# Design review of a minibinder against an Rrf2 family regulator

The surface covered by the binder had two parts: the target's N-terminal residues, and a loop running into a helix that presented a tyrosine, a lysine and an arginine. It thus mixed nonpolar patches with charged side chains. The target was an Rrf2 family transcriptional regulator from unclassified Acidobacteriota, and the minibinder was 85 residues long.

Target sequence: MLFHRSTEVAIQALVFLAQQAPGKLSPTHEIAAQVGVPEAYLAKVLQRLTLSGLVRAFRGSGKGVELGRPAEAIPLFSVVTAAQGSVESDRCVLGFKTCSEQHPCCLHHEWLPHRAAIQEMLERTTVGDLVRFLHQPPEPPPSAPANSIPADLEPESGLRG

Starting binder sequence: DYHYNMKKVTYEEFMDLLRENRDKYTIEEFKKDDNTYFGLADDDGNLLYYVNLDELDDDELDELFDVIDEIFDEYPDTFKWRDFR

Here is the predicted structure of the unmutated complex.
């Protein structure tokens, strides 16, 4: 799993905030209801985002939170780092605890370019890009014969992915 | 009935229940008298144990949510919203 659940919640919270009118502050309970998580859990996620400057929190009764930067200036990599620390950067891809730079498993060096590509993708994709995606109508899938590519089948289209 | 079915536990007891039974309980949030609580529910939805989050210090809250994050990653359907009217 590339993202921890807390990172998924962070992304959804930031997308929600990016869709609000400029200057609107959103109370934590409103964001939690929209994202579909417990309010206390969301408050913890927002705390991590505030510490990283991705969100600004305003104290006082009836205040709330807003984006700390424009949505177009928030790379997904920054969100991952704020919410979970890293994108598996130091872990063995196969889970061997003895795997290290000094004792690499058979996939260690072959995995490095894939990890770098994932990081590059997350660095170039922004919260603003996600907001634009959400405002676009879904494109119909290309027509394809049944059973044409079972080995690399797309994820189940009935699930959110 | 209401306090027969839910037992207030200490933070340490709540953490022990979570750590030793990571797939046994559903974790639920509820509010009562301006306080926020987490409860552990069984497979039938009965709340068995609860802790008052407003009684916890920052270190305890951080540790609690670290454990909850681990449970979310392993059992993503553990958290449930409950509509409290």
């Amino acid at each position: 799993m590339l993202f921890h659940r807390s990172t998924e919640v962070a992304i959804q919270a930031l997308v929600f905030l990016a869709q609000q009118a400029p200057g609107k502050l959103s109370p934590t309970h409103e964001i939690a209801a929209q994202v579909g998580v417990p309010e206390a859990y969301l408050a913890k996620v927002l705390q991590r985002l505030t510490l990283s400057g991705l969100v600004r929190a305003f104290r006082g009764s009836g205040k709330g939170v807003e984006l700390g930067r424009p949505a177009e200036a928030i790379p997904l990599f920054s969100v991952v780092t704020a919410a979970q620390g890293s994108v598996e950067s130091d872990r063995c891809v196969l889970g061997f605890k003895t795997c290290s730079e000094q004792h690499p498993c058979c996939l260690h060096h072959e995995w490095l370019p894939h990890r770098a590509a994932i990081q590059e993708m997350l660095e170039r994709t922004t919260v603003g890009d996600l907001v634009r995606f959400l405002h676009q109508p879904p494109e119909p899938p290309p027509s394809a014969p049944a059973n044409s590519i079972p080995a690399d089948l797309e994820p189940e289209s009935g699930l959110r992915g | 009935d209401y306090h027969y079915n839910m037992k207030k536990v200490t933070y340490e007891e709540f953490m022990d229940l979570l750590r030793e039974n990571r797939d046994k309980y559903t974790i639920e949030e509820f509010k009562k008298d301006d306080n926020t609580y987490f409860g552990l529910a069984d497979d039938d939805g009965n709340l068995l144990y609860y802790v008052n989050l407003d009684e916890l210090d920052d270190d305890e809250l951080d540790e609690l949510f670290d454990v909850i994050d681990e449970i979310f990653d392993e059992y993503p359907d553990t958290f449930k919203w409950r509509d409290f009217r």

The starting binder met this surface with two strands, its second helix and a loop near its C-terminus. A script chose the replacements, and each mutant was compared with the best design so far, called the reference. All structures and outcomes here were computed by prediction, and none was measured in an experiment.

## 1. D62Y

Binder D62, in the second helix, formed a salt bridge with target K44. Replacing it with tyrosine was predicted to be harmful. The mutant had no reliable pose, so the cause was uncertain, but a bulky neutral ring may have fitted poorly beside the lysine.

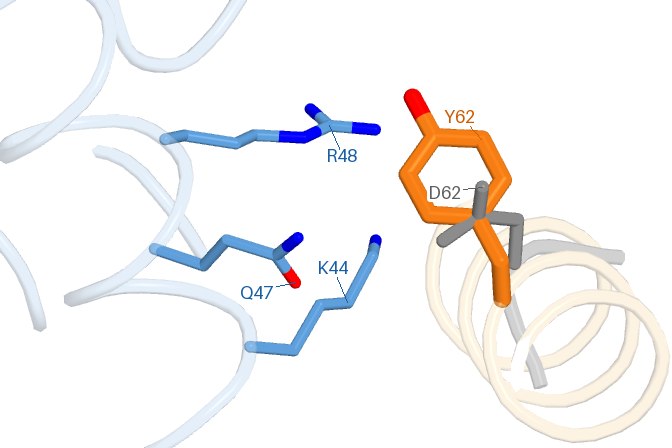
D62Y near target K44, Q47 and R48, with the old side chain in gray, the new one in orange and target residues in blue. Dashes in these pictures mark polar contacts in a single prediction; the text follows the consensus of the predictions, so the two can differ.

## 2. F79L+W81I

In the binder's last loop, F79 lay against target P38 and Y41. Binder W81 touched target A32 and G36 through E39, and hydrogen bonded to the V37 backbone. Predicted binding was improved, and this mutant became the reference.

L79 kept both partners, while I81 touched only target V37 and P38 and lacked the hydrogen bond. Smaller aliphatic side chains may have settled more easily around the proline, although neither replacement was tested alone.

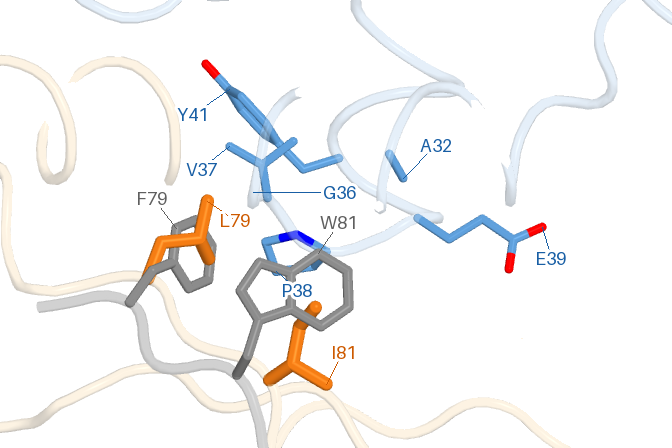
F79L+W81I beside target A32, G36 through E39, and Y41.

## 3. E29F+D73L

Binder E29, in the first strand, touched target P38 and hydrogen bonded to the backbone of E39 and A40. Binder D73 touched target H4 and bonded to the R5 backbone. The predicted effect was strongly negative, and the binder could not be placed with confidence. Neither new side chain could accept a hydrogen bond, which probably removed anchors at both positions.

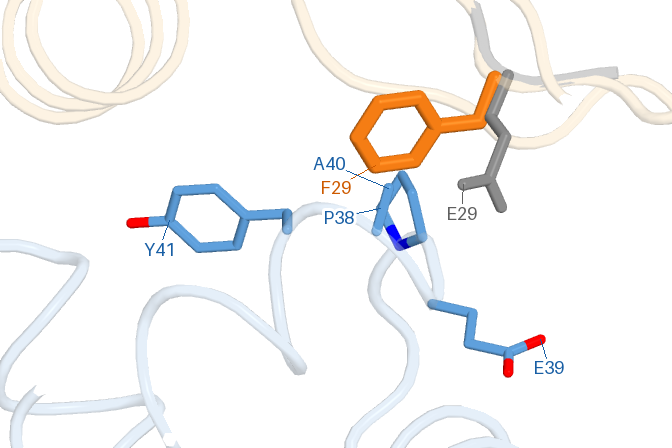
E29F laid onto the earlier pose, near target P38 through Y41.

## 4. E29W+D62Y+F65H+D66E

Binder E29 held the target backbone at E39 and A40, and binder D62 paired with target K44. Binder F65 covered target A40, Y41 and K44, while binder D66 only grazed target R48. Predicted binding was greatly reduced. No dependable complex emerged. D62Y had already been unfavorable alone, and losing the glutamate or making position 65 more polar may have added to the cost.

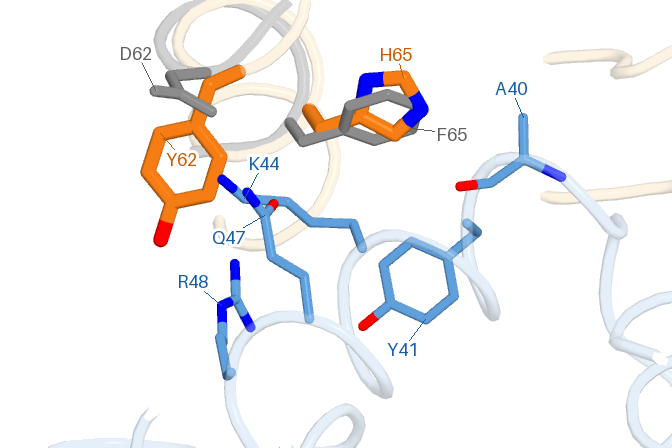
F65H and D62Y overlaid on the earlier pose, with target A40, Y41, K44 and R48.

## 5. E29M+K31Y+D62I+F72L

Besides the backbone bonds of binder E29, this mutant involved the salt bridges from binder K31 and D62 to target E39 and K44, respectively. Binder F72 rested on target R5 and Y41. The mutant was expected to be a much weaker binder. Its contacts were unresolved, and removing several charged partners at once was a plausible cause.

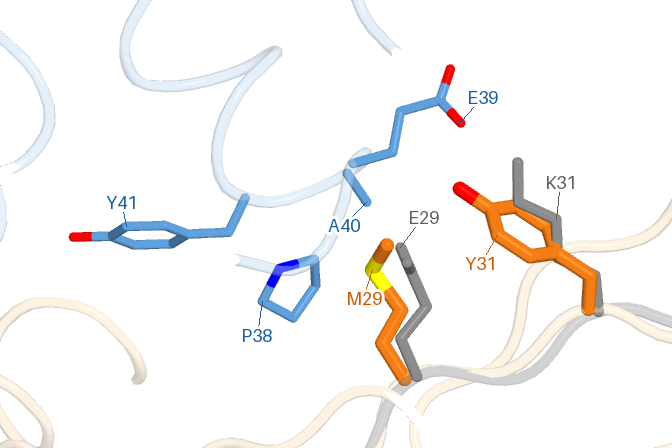
E29M and K31Y superimposed on the earlier pose, beside target P38 through Y41.

## 6. L79W

Binder L79 sat against target P38 and Y41. With tryptophan there, the modelled interaction got weaker. The prediction gave no trustworthy arrangement, but since tryptophan is also hydrophobic, its size or shape was the likelier problem.

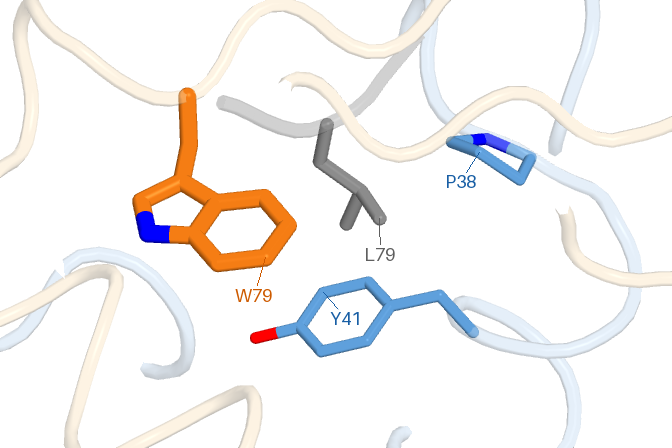
L79W placed on the earlier pose, next to target P38 and Y41.

## 7. F72D+P76W

Binder F72 contacted target R5 and Y41, and binder P76, in the loop after the helix, also leaned on R5. The pair of replacements was predicted to be very harmful. The binder's position became uncertain. Aspartate offered the arginine an opposite charge, but this apparently could not offset losing the aromatic ring, the rigid proline or both.

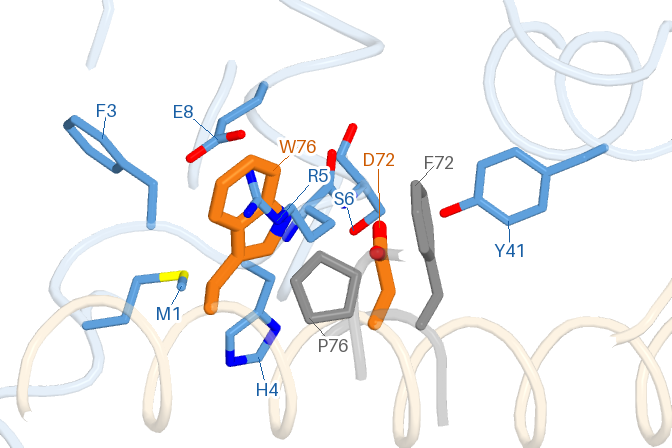
F72D+P76W on the earlier pose, with target residues including H4, R5 and Y41.

## 8. L79D

Binder L79 gave target P38 and Y41 a nonpolar partner. Aspartate in its place sharply reduced predicted binding. No convincing pose remained. Because the two side chains are similar in shape, the likely penalty came from putting a charge, which prefers water, against the target's rings.

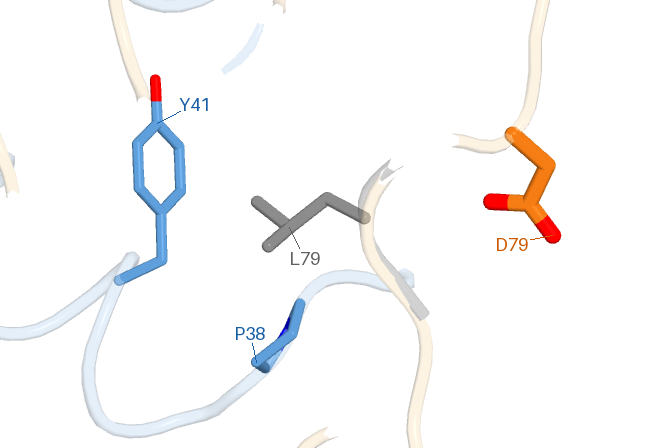
L79D laid onto the earlier pose, facing target P38 and Y41.

## 9. D73E+P76L

Binder D73 touched target H4 and bonded to the backbone of R5, a residue that binder P76 also contacted. The modelled interaction got much weaker, leaving no clear binding geometry. Glutamate preserved the charge but may have been too long for the backbone bond, or leucine may have loosened the turn that proline held.

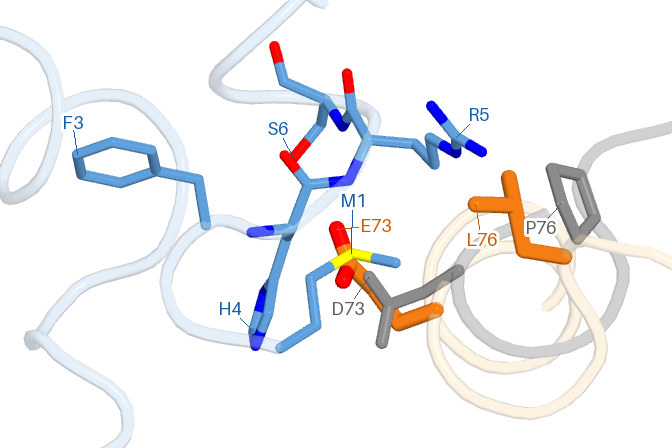
D73E+P76L overlaid on the earlier pose, near target M1 and F3 through S6.

## 10. E29G

Binder E29 lay on target P38 and reached the backbone of E39 and A40. Removing its side chain had a large negative predicted effect. Although the mutant could not be positioned reliably, it isolated the importance of this residue. The carboxylate probably capped the start of the target helix, where backbone NH groups lack partners within the helix.

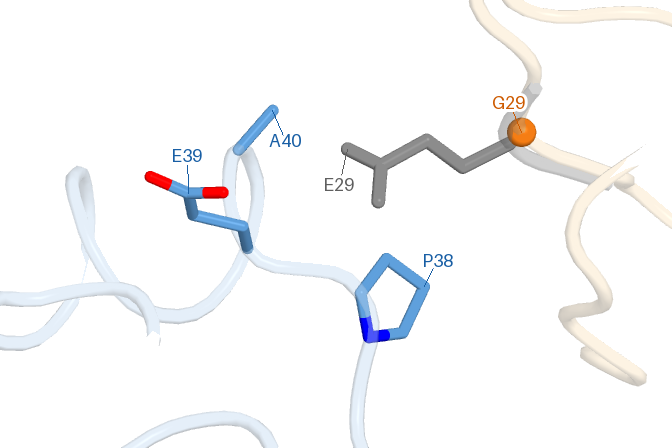
E29G superimposed on the earlier pose, with target P38, E39 and A40.

## 11. D62Y+F72S

Binder D62 paired with target K44, and binder F72 spanned target R5 and Y41. Predicted binding was reduced by a wide margin, and the new contacts could not be established. The loss was larger than for D62Y alone, suggesting that serine was too small to replace the ring, though that earlier mutant had a different reference.

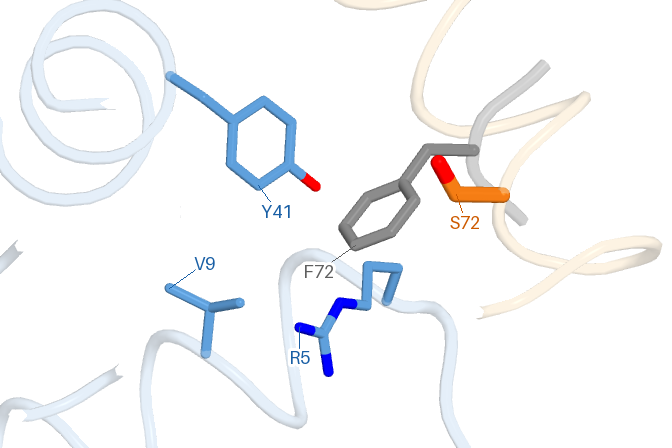
F72S near target R5, V9 and Y41.

## 12. F72Y

The ring of binder F72 lay against target R5 and Y41. Adding a hydroxyl was predicted to be helpful, and the mutant became the reference. Y72 kept the same partners, so the contacts did not explain the gain. A ring with a polar tip may simply have suited the surroundings of the arginine.

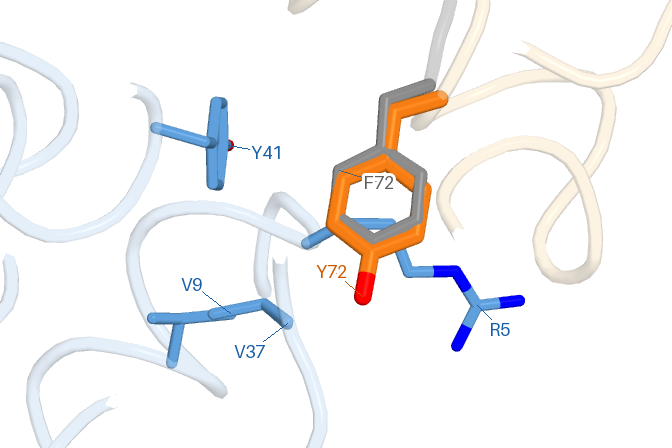
F72Y among target R5, V9, V37 and Y41.

## 13. D23G+F38W+D62S+V67L

Binder F38, in the second strand, touched target P38 and A40, and binder D62 bridged to target K44. Binder D23, in a loop, and V67, in the second helix, had no lasting target contact. Predicted binding was greatly improved, and all four replacements passed into the new reference.

Binder W38 now lay on target A40 and Y41, while G23, S62 and L67 made no steady contact. Elsewhere, binder E29 gained packing against target A40, and the backbones of binder Y72 and D73 gained hydrogen bonds to target R5. The larger ring reaching Y41 was a plausible contributor, but no replacement was isolated. The K44 salt bridge was evidently dispensable in this combination.

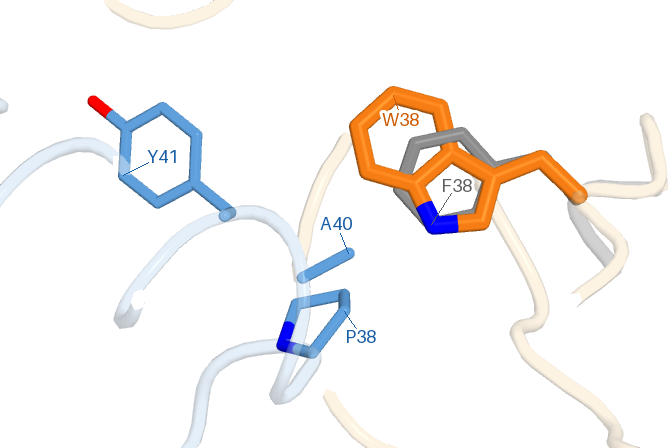
Binder replacement F38W beside target P38, A40 and Y41.

## 14. K31R+L79Y

Binder K31 formed a salt bridge with target E39, and binder L79 touched target P38 and Y41. This mutant was expected to be a far weaker binder. It had no well-defined pose. Arginine retained the charge, so suspicion fell on the larger side chain at 79, as with L79W, though K31R could not be cleared.

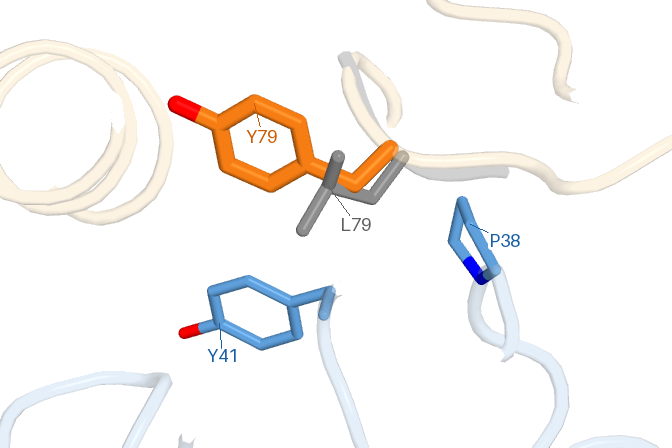
L79Y placed on the earlier pose, against target P38 and Y41.

## 15. L79Y+I81K

Binder L79 covered target P38 and Y41, and binder I81 lay along target G36, V37 and P38. The predicted effect was strongly negative, with no reliable contacts to inspect. Tyrosine may have crowded the site, and lysine brought a charge to a largely nonpolar patch.

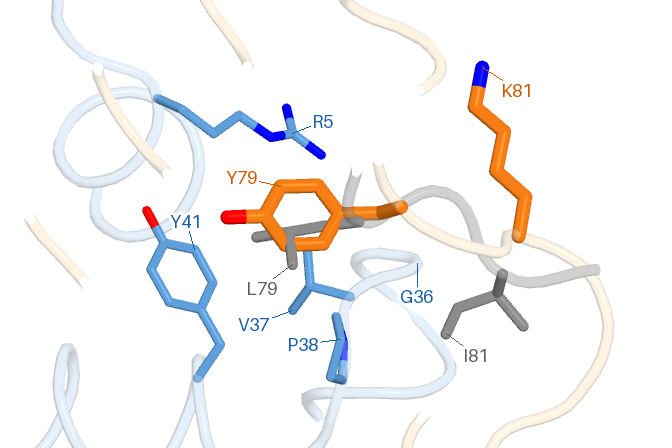
L79Y+I81K with target R5, G36, V37, P38 and Y41.

## 16. F65L+Y72W+D73Y+I81L

Binder F65 touched target A40, Y41 and K44, and binder Y72 engaged target R5 and Y41. Binder D73 met target M1, H4 and R5, while binder I81 followed target G36 through P38. Together the replacements were predicted to be very harmful.

The interface was rearranged. L65 lost target A40, Y73 held only target M1, and L81 shifted to target A33, although W72 added target V9 and V37. Binder D69 moved to target R5, giving up its R48 salt bridge as binder D66 gained one. Binder I68 and P76 lost their packing on target Y41 and R5, respectively. The scattered losses probably outweighed the new contacts.

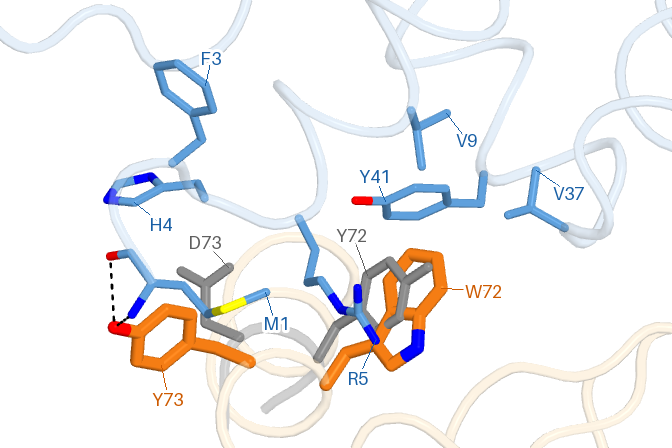
Y72W and D73Y near target M1, H4, R5, V9, V37 and Y41.

## 17. P76N

Binder P76 rested against target R5. With asparagine, the modelled interaction got much weaker. N76 only brushed target M1, the backbones of binder Y72 and D73 lost their bonds to target R5, and binder I81 left target G36. These wider losses suggested that proline both supplied packing and held the end of the helix and the following loop in shape.

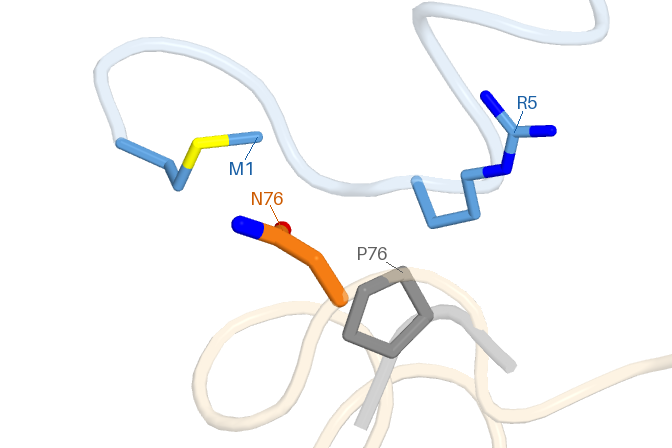
P76N beside target M1 and R5.

## 18. D69S+L79Q

Binder D69 hydrogen bonded to target Y41 and formed a salt bridge with target R48. Binder L79 lay on target P38 and Y41. Predicted binding was greatly reduced, and the mutant's placement was uncertain. Serine could not supply the charge and glutamine made a nonpolar contact polar, so either could have been responsible.

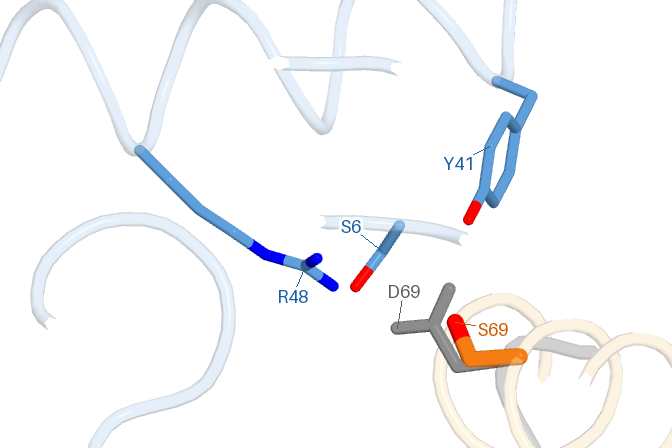
D69S laid onto the earlier pose, with target S6, Y41 and R48.

## The final design

Mutant 13 was the best overall, carrying D23G+F38W+D62S+V67L+F72Y+F79L+W81I relative to the start. It was expected to be a much stronger binder than the starting design, and its interface was modelled with confidence.

Final binder sequence: DYHYNMKKVTYEEFMDLLRENRGKYTIEEFKKDDNTYWGLADDDGNLLYYVNLDELDDDELSELFDLIDEIYDEYPDTLKIRDFR

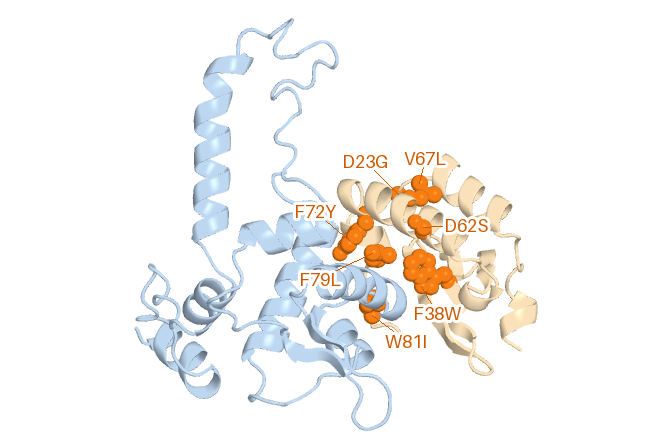
The final complex, with the target in pale blue, the binder in pale orange and side chains that differ from the start as orange spheres.

## What this target wants from a binder

The predictions favored a hydrophobic enclosure around target P38, A40 and Y41, built from binder W38, F65, I68, Y72, L79 and I81. Position 79 suited a medium aliphatic side chain, with leucine preferred to both tryptophan and aspartate. Position 72 did best with tyrosine, and mutants lacking a ring there fared poorly, though all carried other replacements.

Around this core, the predictions favored glutamate at binder position 29 for the target backbone at E39 and A40, and proline at 76 beside target R5. Replacing either alone was very costly. The best design also kept binder K31 opposite target E39, binder D69 at target Y41 and R48, and binder D73 at the target R5 backbone, although these were only altered in combination. Position 62 did not need its charge in the final design.

The predictions argued against tyrosine at 62, bulk or charge at 79, and removal of the acids that bonded to the target backbone or the proline that followed the second helix.